Side-chain chemistry of a minibinder against an MmcQ/YjbR family protein

Our target is an MmcQ/YjbR family DNA-binding protein from Micrococcales: MTARKARLADLAEIALALPEVEEGTSWGRPAYVVRKKSFLHFREPRPDAIDPDTGERMQDVILLSVADQNDKDALVASDGPWFTTPHFDGYNAILVRERDLGKLTRRELEEVITDAWAAKAPRRLVEKFFDEA

We start from this 66-residue minibinder: RVTRREIRALLRFARSPRVRRRLERKYGPDIMDALEELVEEGSYDLFRNEFRDHAPDIFAEYERRQ

Computed backbone of the complex, before any changes:
């Protein structure tokens, strides 16, 4: 069975299905939060993220939490659309563009979003979630 | 390199009632939680850079007080 490609609507569906996730904001842009901690948010166009084809600021950057720098390095080194910028050096976060979500299967996107949530959620909540999965 | 003392001063500035209200009005009610999380994580350079880049007018006020 061929795995279905991800789309922007899947992001909302996956995030909101996780325990205690609510919609919130980060610097005025939409975010998904658990217990007041954002694990996924949409970035305002910033000078640190320039589209190499147009030379203009990327308009569609999504930031997700990662558990640690090892996980971040693995995503950057993968064949997937994950990237980072010097602005985020040393910070446990990974970037992807909305336009590149289709380079992931829905399952791949779900795994990264779930891990992002797990990086910010209380330990007890995370343990309960994975014990029941 | 941003020190712990510098970040505590910037966070204290952000928490002042007038500044906090401006930040929350402009950037939503979650902004203070996001800023405090960066400090808790020790992400001091990112905290200063995000503050300066998103809110340059408020950050300039902080710098004038230093």
């Amino acid at each position: 069975m061929t795995a279905r490609k991800a789309r922007l609507a899947d992001l909302a569906e996956i995030a909101l299905a996780l325990p205690e996730v609510e919609e919130g904001t980060s610097w005025g842009r939409p975010a998904y939060v658990v217990r007041k901690k954002s694990f996924l948010h949409f970035r305002e166009p910033r000078p640190d993220a320039i589209d190499p084809d147009t030379g203009e600021r990327m308009q569609d950057v999504i930031l997700l939490s990662v558990a640690d720098q090892n996980d971040k390095d693995a995503l950057v080194a993968s064949d997937g659309p994950w990237f980072t910028t010097p602005h985020f050096d040393g910070y446990n976060a990974i970037l992807v563009r909305e336009r590149d979500l289709g380079k992931l299967t829905r399952r791949e996107l779900e795994e990264v979003i779930t891990d992002a949530w797990a990086a910010k959620a209380p330990r007890r909540l995370v343990e309960k979630f994975f014990d029941e999965a | 390199r941003v020190t712990r003392r510098e970040i505590r001063a910037l966070l204290r500035f952000a928490r002042s009632p007038r500044v906090r209200r401006r930040l929350e009005r402009k950037y939503g009610p979650d902004i203070m939680d996001a800023l405090e999380e960066l400090v808790e994580e020790g992400s001091y350079d990112l905290f200063r850079n995000e503050f300066r880049d998103h809110a340059p007018d408020i950050f300039a006020e902080y710098e004038r007080r230093q």

The site surrounds a target loop carrying W27 and G28, just after the strand residues T25 and S26. The target also offers lysines K36, K37 and K120, a charged stretch with R43, E44 and R46, and the rings of H87, F88 and Y91. The binder's helices 2, 3 and 4 all touch target W27, with helix 3 also reaching the lysines and helix 4 the arginines and rings.

Every structure and outcome here comes from a structural model, so take them as plausible predictions, untested by experiment. We compare each variant with the template, the best design so far. Mutations are always in the binder, and I flag target residues as such.

1. We begin with Y27→F/N49→D, which scores far above the starting design. F27 keeps the tyrosine's contact with target W27 and its backbone hydrogen bonds to target T25 and G28, while residue 49 only grazes target H87 in either form. Nearby, E50 settles against target H87 and H54 against target E44, though E50 also nears that like charge. These contacts don't tell us which mutation matters. Both enter the template.

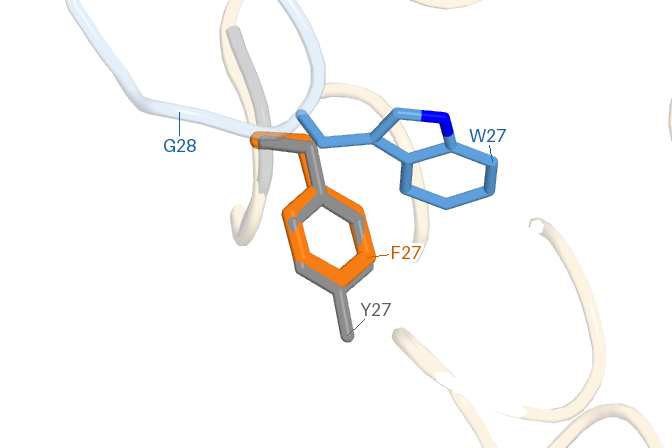
Y27→F beside target W27 and G28, with the old side chain in gray, the new one in orange and target residues in blue. Only one of the repeated predictions is pictured each time, with dashes for its possible hydrogen bonds; the text counts only contacts that most of the models share.

2. I31→A/H54→R underperforms the template in silico. Alanine hardly reaches target W27, which isoleucine lay against, and E50 and F51 lose that ring too. R54 turns the histidine's hydrogen bond with target E44 into a salt bridge, but sits near the positive target R43. Thinner packing, repulsion or both may outweigh the new ion pair.

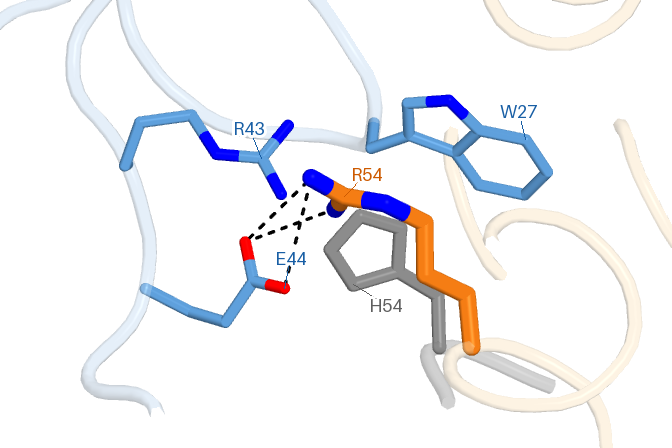
H54→R among target W27, R43 and E44.

3. With L35→P/H54→S, we get what is expected to be a much weaker binder. The model cannot place it reliably, so we have only the old contacts: both residues touch target W27, and H54 also bonds to target E44. Proline lacks the backbone hydrogen a helix needs and may disrupt helix 3, while serine offers little surface for packing.

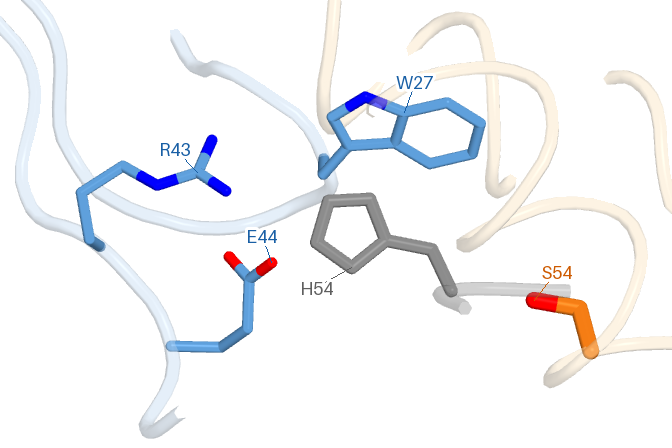
H54→S laid onto the template's pose, with target W27, R43 and E44.

4. G28→D/L35→V scores below the template. The new aspartate, in a binder loop, hydrogen-bonds to target T25, and valine still meets target W27. However, F27 loses its backbone bonds to target T25 and G28, and D30 its bond to the target T25 backbone. Replacing a flexible glycine may shift the loop, although the smaller valine could also contribute.

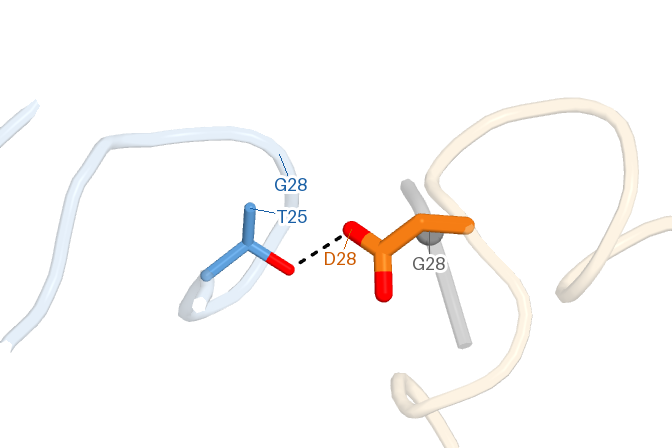
G28→D next to target T25 and G28.

5. Next, E50→D/H54→Y is expected to be a weaker binder. D50 retains the glutamate's salt bridge to target R43 and hydrogen bond to target H87, and adds a bridge to target R46. Y54 still lies against target W27 and E44, and bonds to target R43 and the E44 backbone. The shorter acid gives up packing against target H87, but the contacts offer no clear explanation.

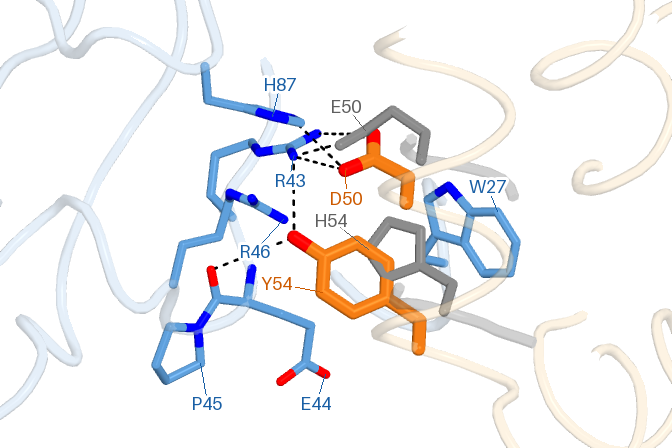
E50→D/H54→Y with target W27, R43, E44, R46 and H87.

6. In silico, F27→Y/E37→D underperforms the template. The restored tyrosine touches target W27 but lacks the backbone bond to target T25, and E50 slips off that tryptophan. D37 forms salt bridges with target K37 and K120, yet no longer rests against the latter. An extra ion pair, then, need not improve a design, and either mutation could be responsible.

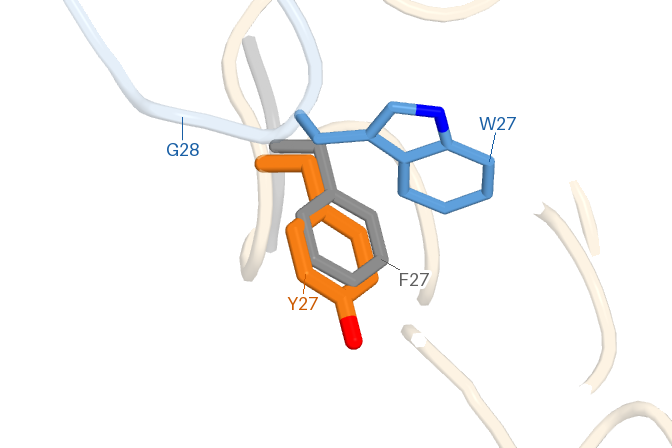
F27→Y alongside target W27 and G28.

7. The single mutation L35→W scores far below the template. Tryptophan contacts target W27, as leucine does, but F51 loses its hold on that ring and E50 its packing against target H87. The likely reading is crowding: so large a side chain seems to fit only at its neighbours' expense.

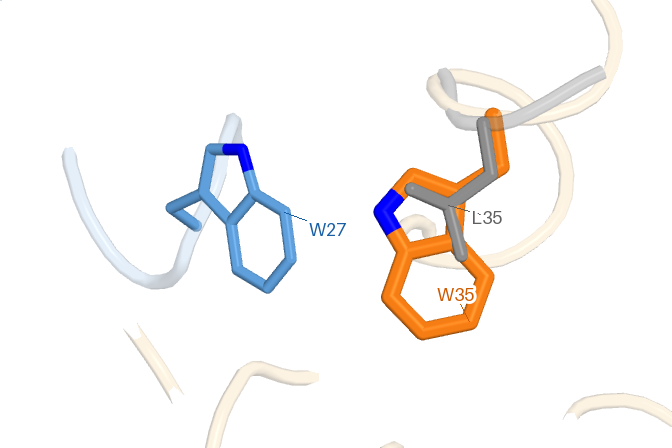
L35→W against target W27.

8. E50→L, on its own, is expected to make a far weaker binder. In the template, this glutamate pairs with target R43, hydrogen-bonds to target H87 and leans on target W27. Leucine could supply nonpolar contact but neither polar interaction, which probably explains why no dependable bound arrangement emerges.

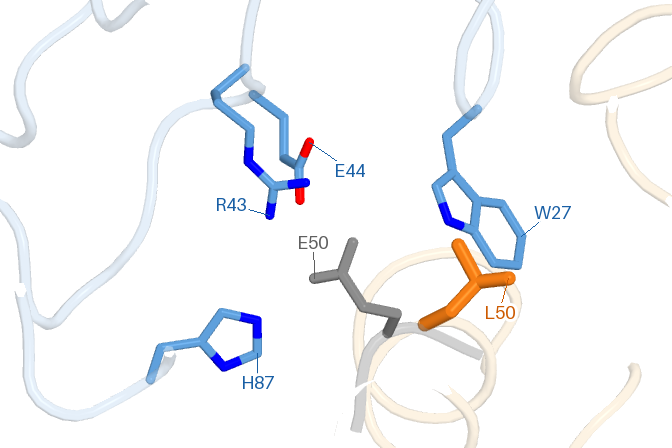
E50→L superimposed on the template's pose, near target W27, R43, E44 and H87.

9. E37→F/E41→T scores below the template. Both glutamates form salt bridges with target K120, and both bridges disappear. Phenylalanine still lies along target K37 and K120, while threonine merely brushes target Y91. F27 also loses its backbone bonds to the target. Leaving these lysines without either acid is a plausible cost.

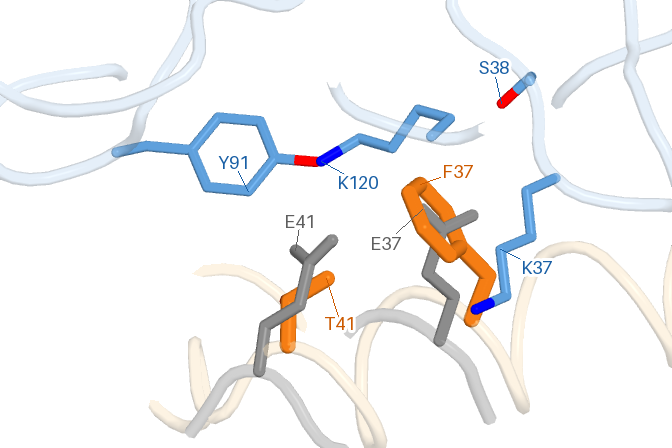
E37→F/E41→T facing target K37, S38, Y91 and K120.

10. The pair E40→D/E50→L underperforms by a wide margin in silico, and its placement on the target is uncertain. E40 makes only glancing contact with target K37 in the template. Since leucine at 50 does similar damage alone, we learn little about aspartate at 40.

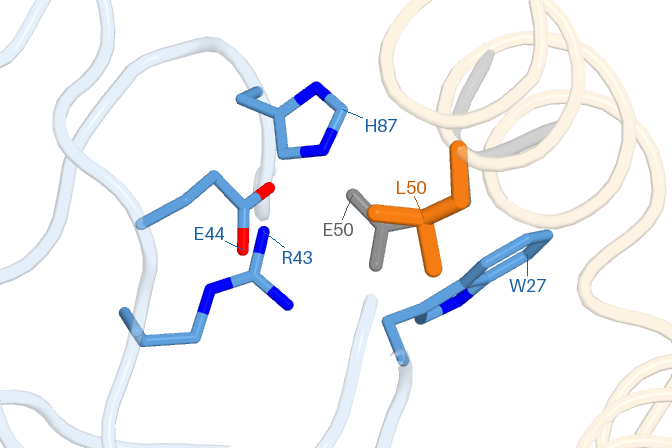
E50→L from this variant, set on the template's pose beside target W27, R43, E44 and H87.

11. Now E50→Y/H54→F, which scores far below the template and yields no trustworthy complex. Tyrosine removes the charge that pairs with target R43, and phenylalanine cannot make the histidine's hydrogen bond to target E44. Although target W27 is close by, two bulky rings appear ill-suited to this charged patch.

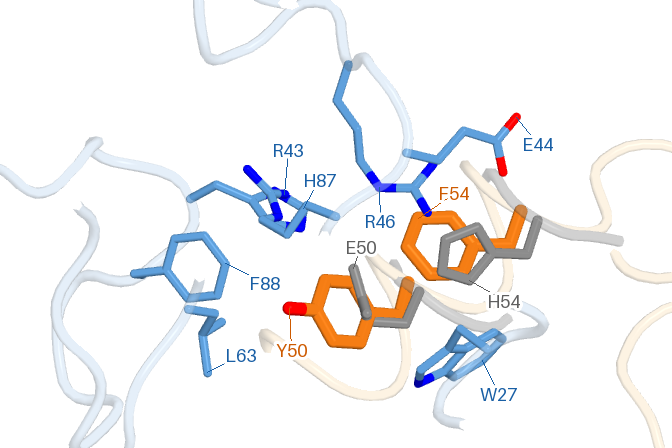
E50→Y/H54→F amid target W27, R43, E44, R46, H87 and F88.

12. A much weaker binder is expected from F27→D/A55→M, for which the model settles on no reliable position. Aspartate replaces a ring lying against target W27 with a small charge that prefers water. Methionine adds bulk where alanine just skims the same tryptophan. Either could upset the fit.

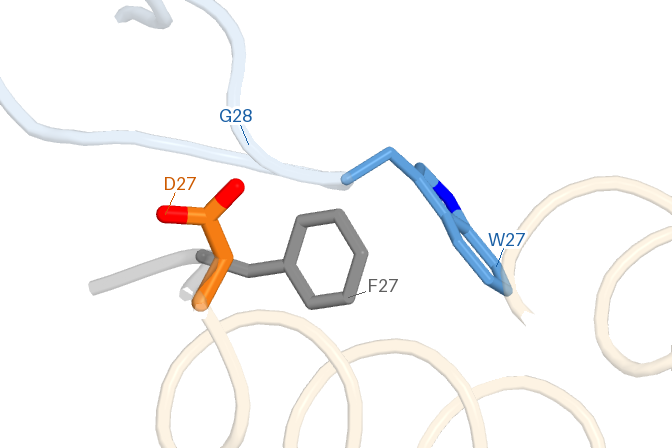
F27→D near target W27 and G28.

13. E37→Q outperforms the template by a wide margin in silico. Glutamine gives up the salt bridge to target K120, stays against target K37 and gains a hydrogen bond to the backbone of target S38. E41 also gains a bond to target Y91, while F27 loses one to target T25. An amide can donate hydrogen bonds where a carboxylate cannot, which may be the advantage here. Q37 joins the template.

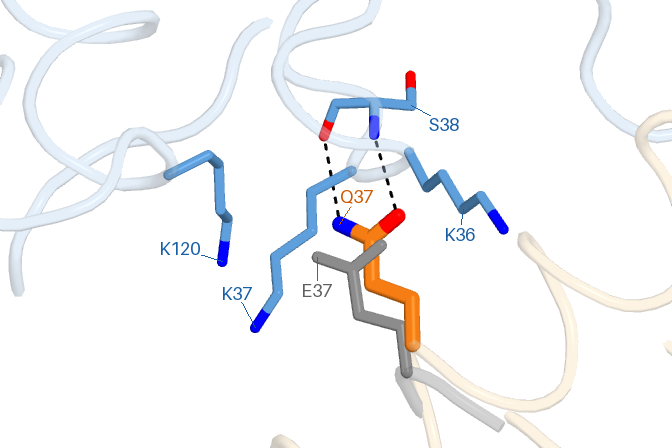
E37→Q with target K36, K37, S38 and K120.

14. D49→T/E50→R scores far below this new template, with no credible docked structure. D49 scarcely contacts target H87, so suspicion falls on the charge reversal, which would confront target R43 with another arginine. That fits the other results at 50, although threonine's part is not isolated.

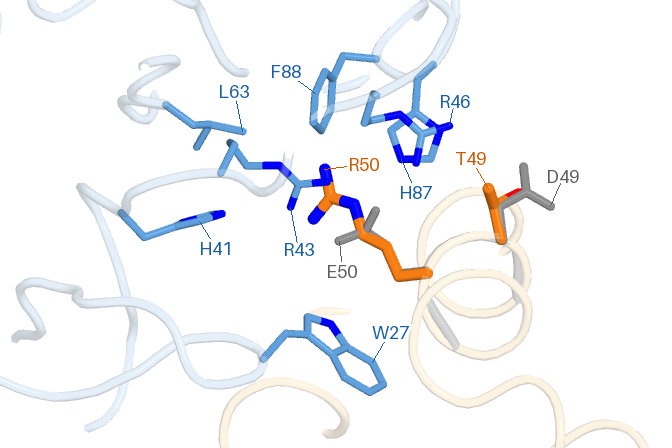
D49→T/E50→R overlaid on the template's pose, with target W27, R43, R46, H87 and F88.

15. L46→F/H54→Q scores about level with the template. Phenylalanine covers the same target rings as leucine: H87, F88 and Y91. Glutamine preserves the histidine's contact with target W27 and hydrogen bond to target E44. Both positions seem to tolerate a substitute that does the same job, unless opposing effects cancel. The template keeps L46 and H54.

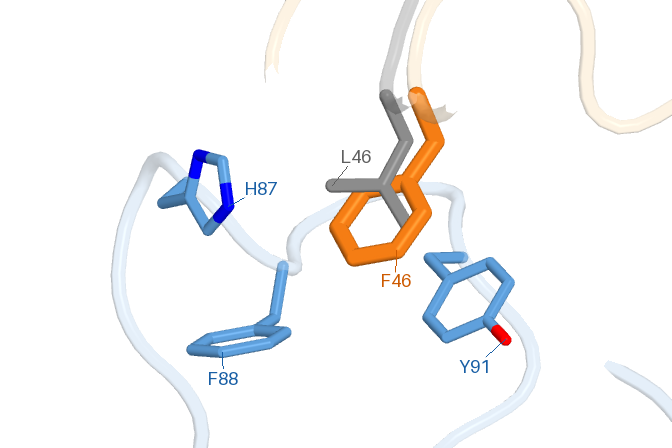
L46→F against target H87, F88 and Y91.

16. A34→N/L35→I is expected to be a stronger binder. Alanine has no consistent target contact, whereas asparagine hydrogen-bonds to the backbone of target T25 and W27 and rests on target S26. Isoleucine keeps the leucine's contact with target W27. E50 gains a salt bridge to target R46, though L38 and E41 let go of target Y91. The asparagine's bonds are an attractive explanation, but the mutations arrive together, and both carry forward.

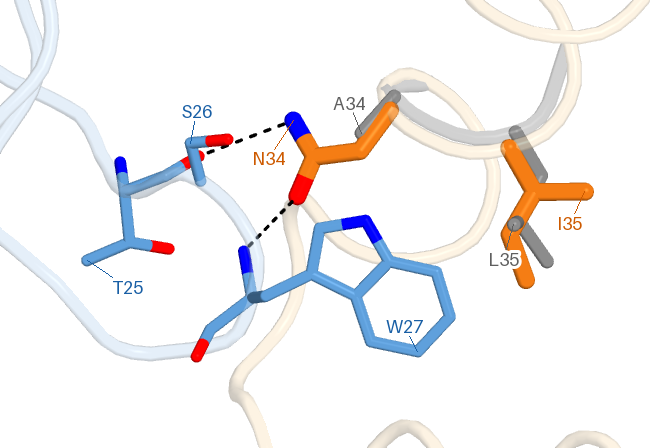
A34→N/L35→I along target T25, S26 and W27.

17. F27→Q underperforms the updated template in silico. Glutamine still touches target W27, and a backbone hydrogen bond replaces the packing against target G28. Meanwhile, E50 loses its bridge to target R46 and its packing against target H87. A flat, nonpolar ring probably suits the tryptophan better than a flexible polar chain.

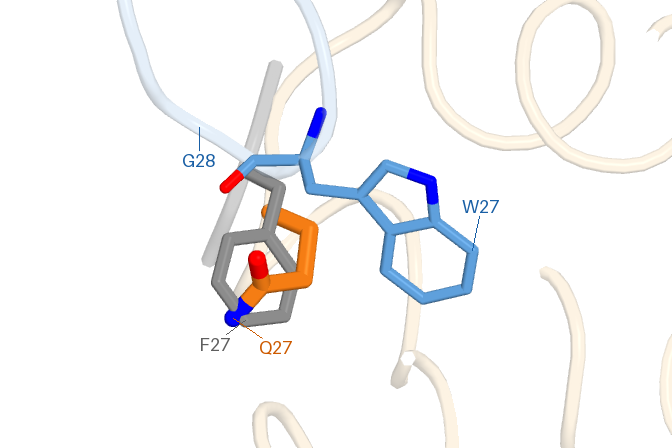
F27→Q beside target W27 and G28.

18. N34→A/F51→L scores below the template. Alanine forfeits the backbone bonds to target T25 and W27, and E50 again loses its bridge to target R46. Leucine at 51 still meets the tryptophan. This supports a role for N34, although losing the aromatic surface of F51 may count too.

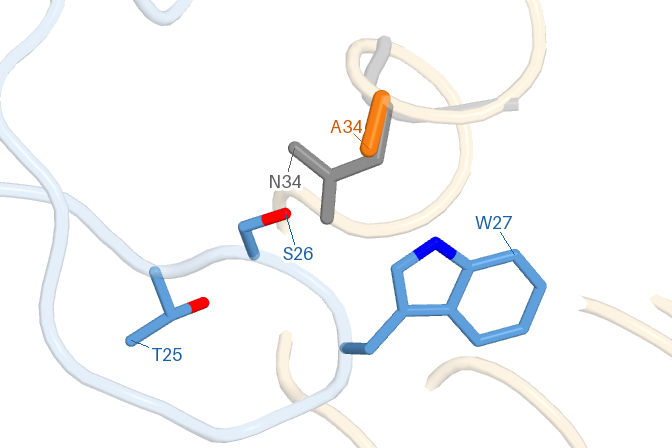
N34→A next to target T25, S26 and W27.

The best design overall is variant 16, which carries Y27→F/A34→N/L35→I/E37→Q/N49→D and scores far above the start, with a confidently predicted interface. Here is its sequence: RVTRREIRALLRFARSPRVRRRLERKFGPDIMDNIEQLVEEGSYDLFRDEFRDHAPDIFAEYERRQ

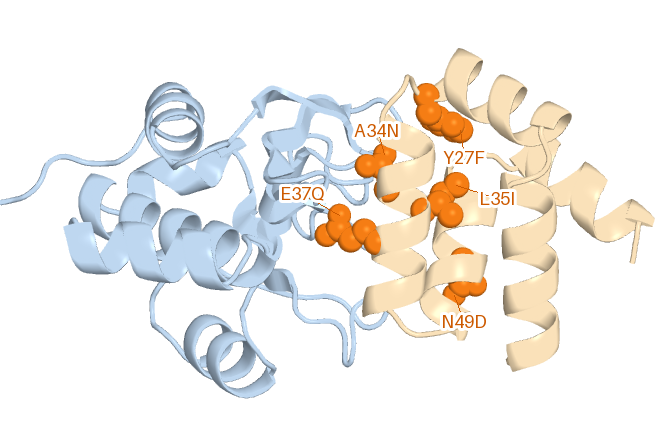
The whole final complex, with the target in pale blue, the binder in pale orange and side chains that differ from the start as orange spheres.

So what does this target want? The predictions favor a snug, largely nonpolar cradle for target W27, built from binder F27, I31, I35, F51 and H54. Phenylalanine is preferred to glutamine at 27, and a medium aliphatic side chain to tryptophan at 35. A hydrophobic residue at 46, leucine or apparently phenylalanine, covers target H87, F88 and Y91.

Around that core, they favor matched polar groups: glutamate at 50 for target R43, R46 and H87, and histidine or perhaps glutamine at 54 beside target E44. Amides reach the target backbone, with direct support for Q37 and support from paired mutations for N34. In the best design, acids at 40 and 41 meet the target lysines, and D53 pairs with target R46.

Above all, the predictions argue against removing the acid at 50 or overfilling position 35. Less certainly, because these mutations come in pairs, they discourage proline in helix 3, a charge at 27, trimming I31, replacing binder G28, and removing the acids at 37 and 41 together.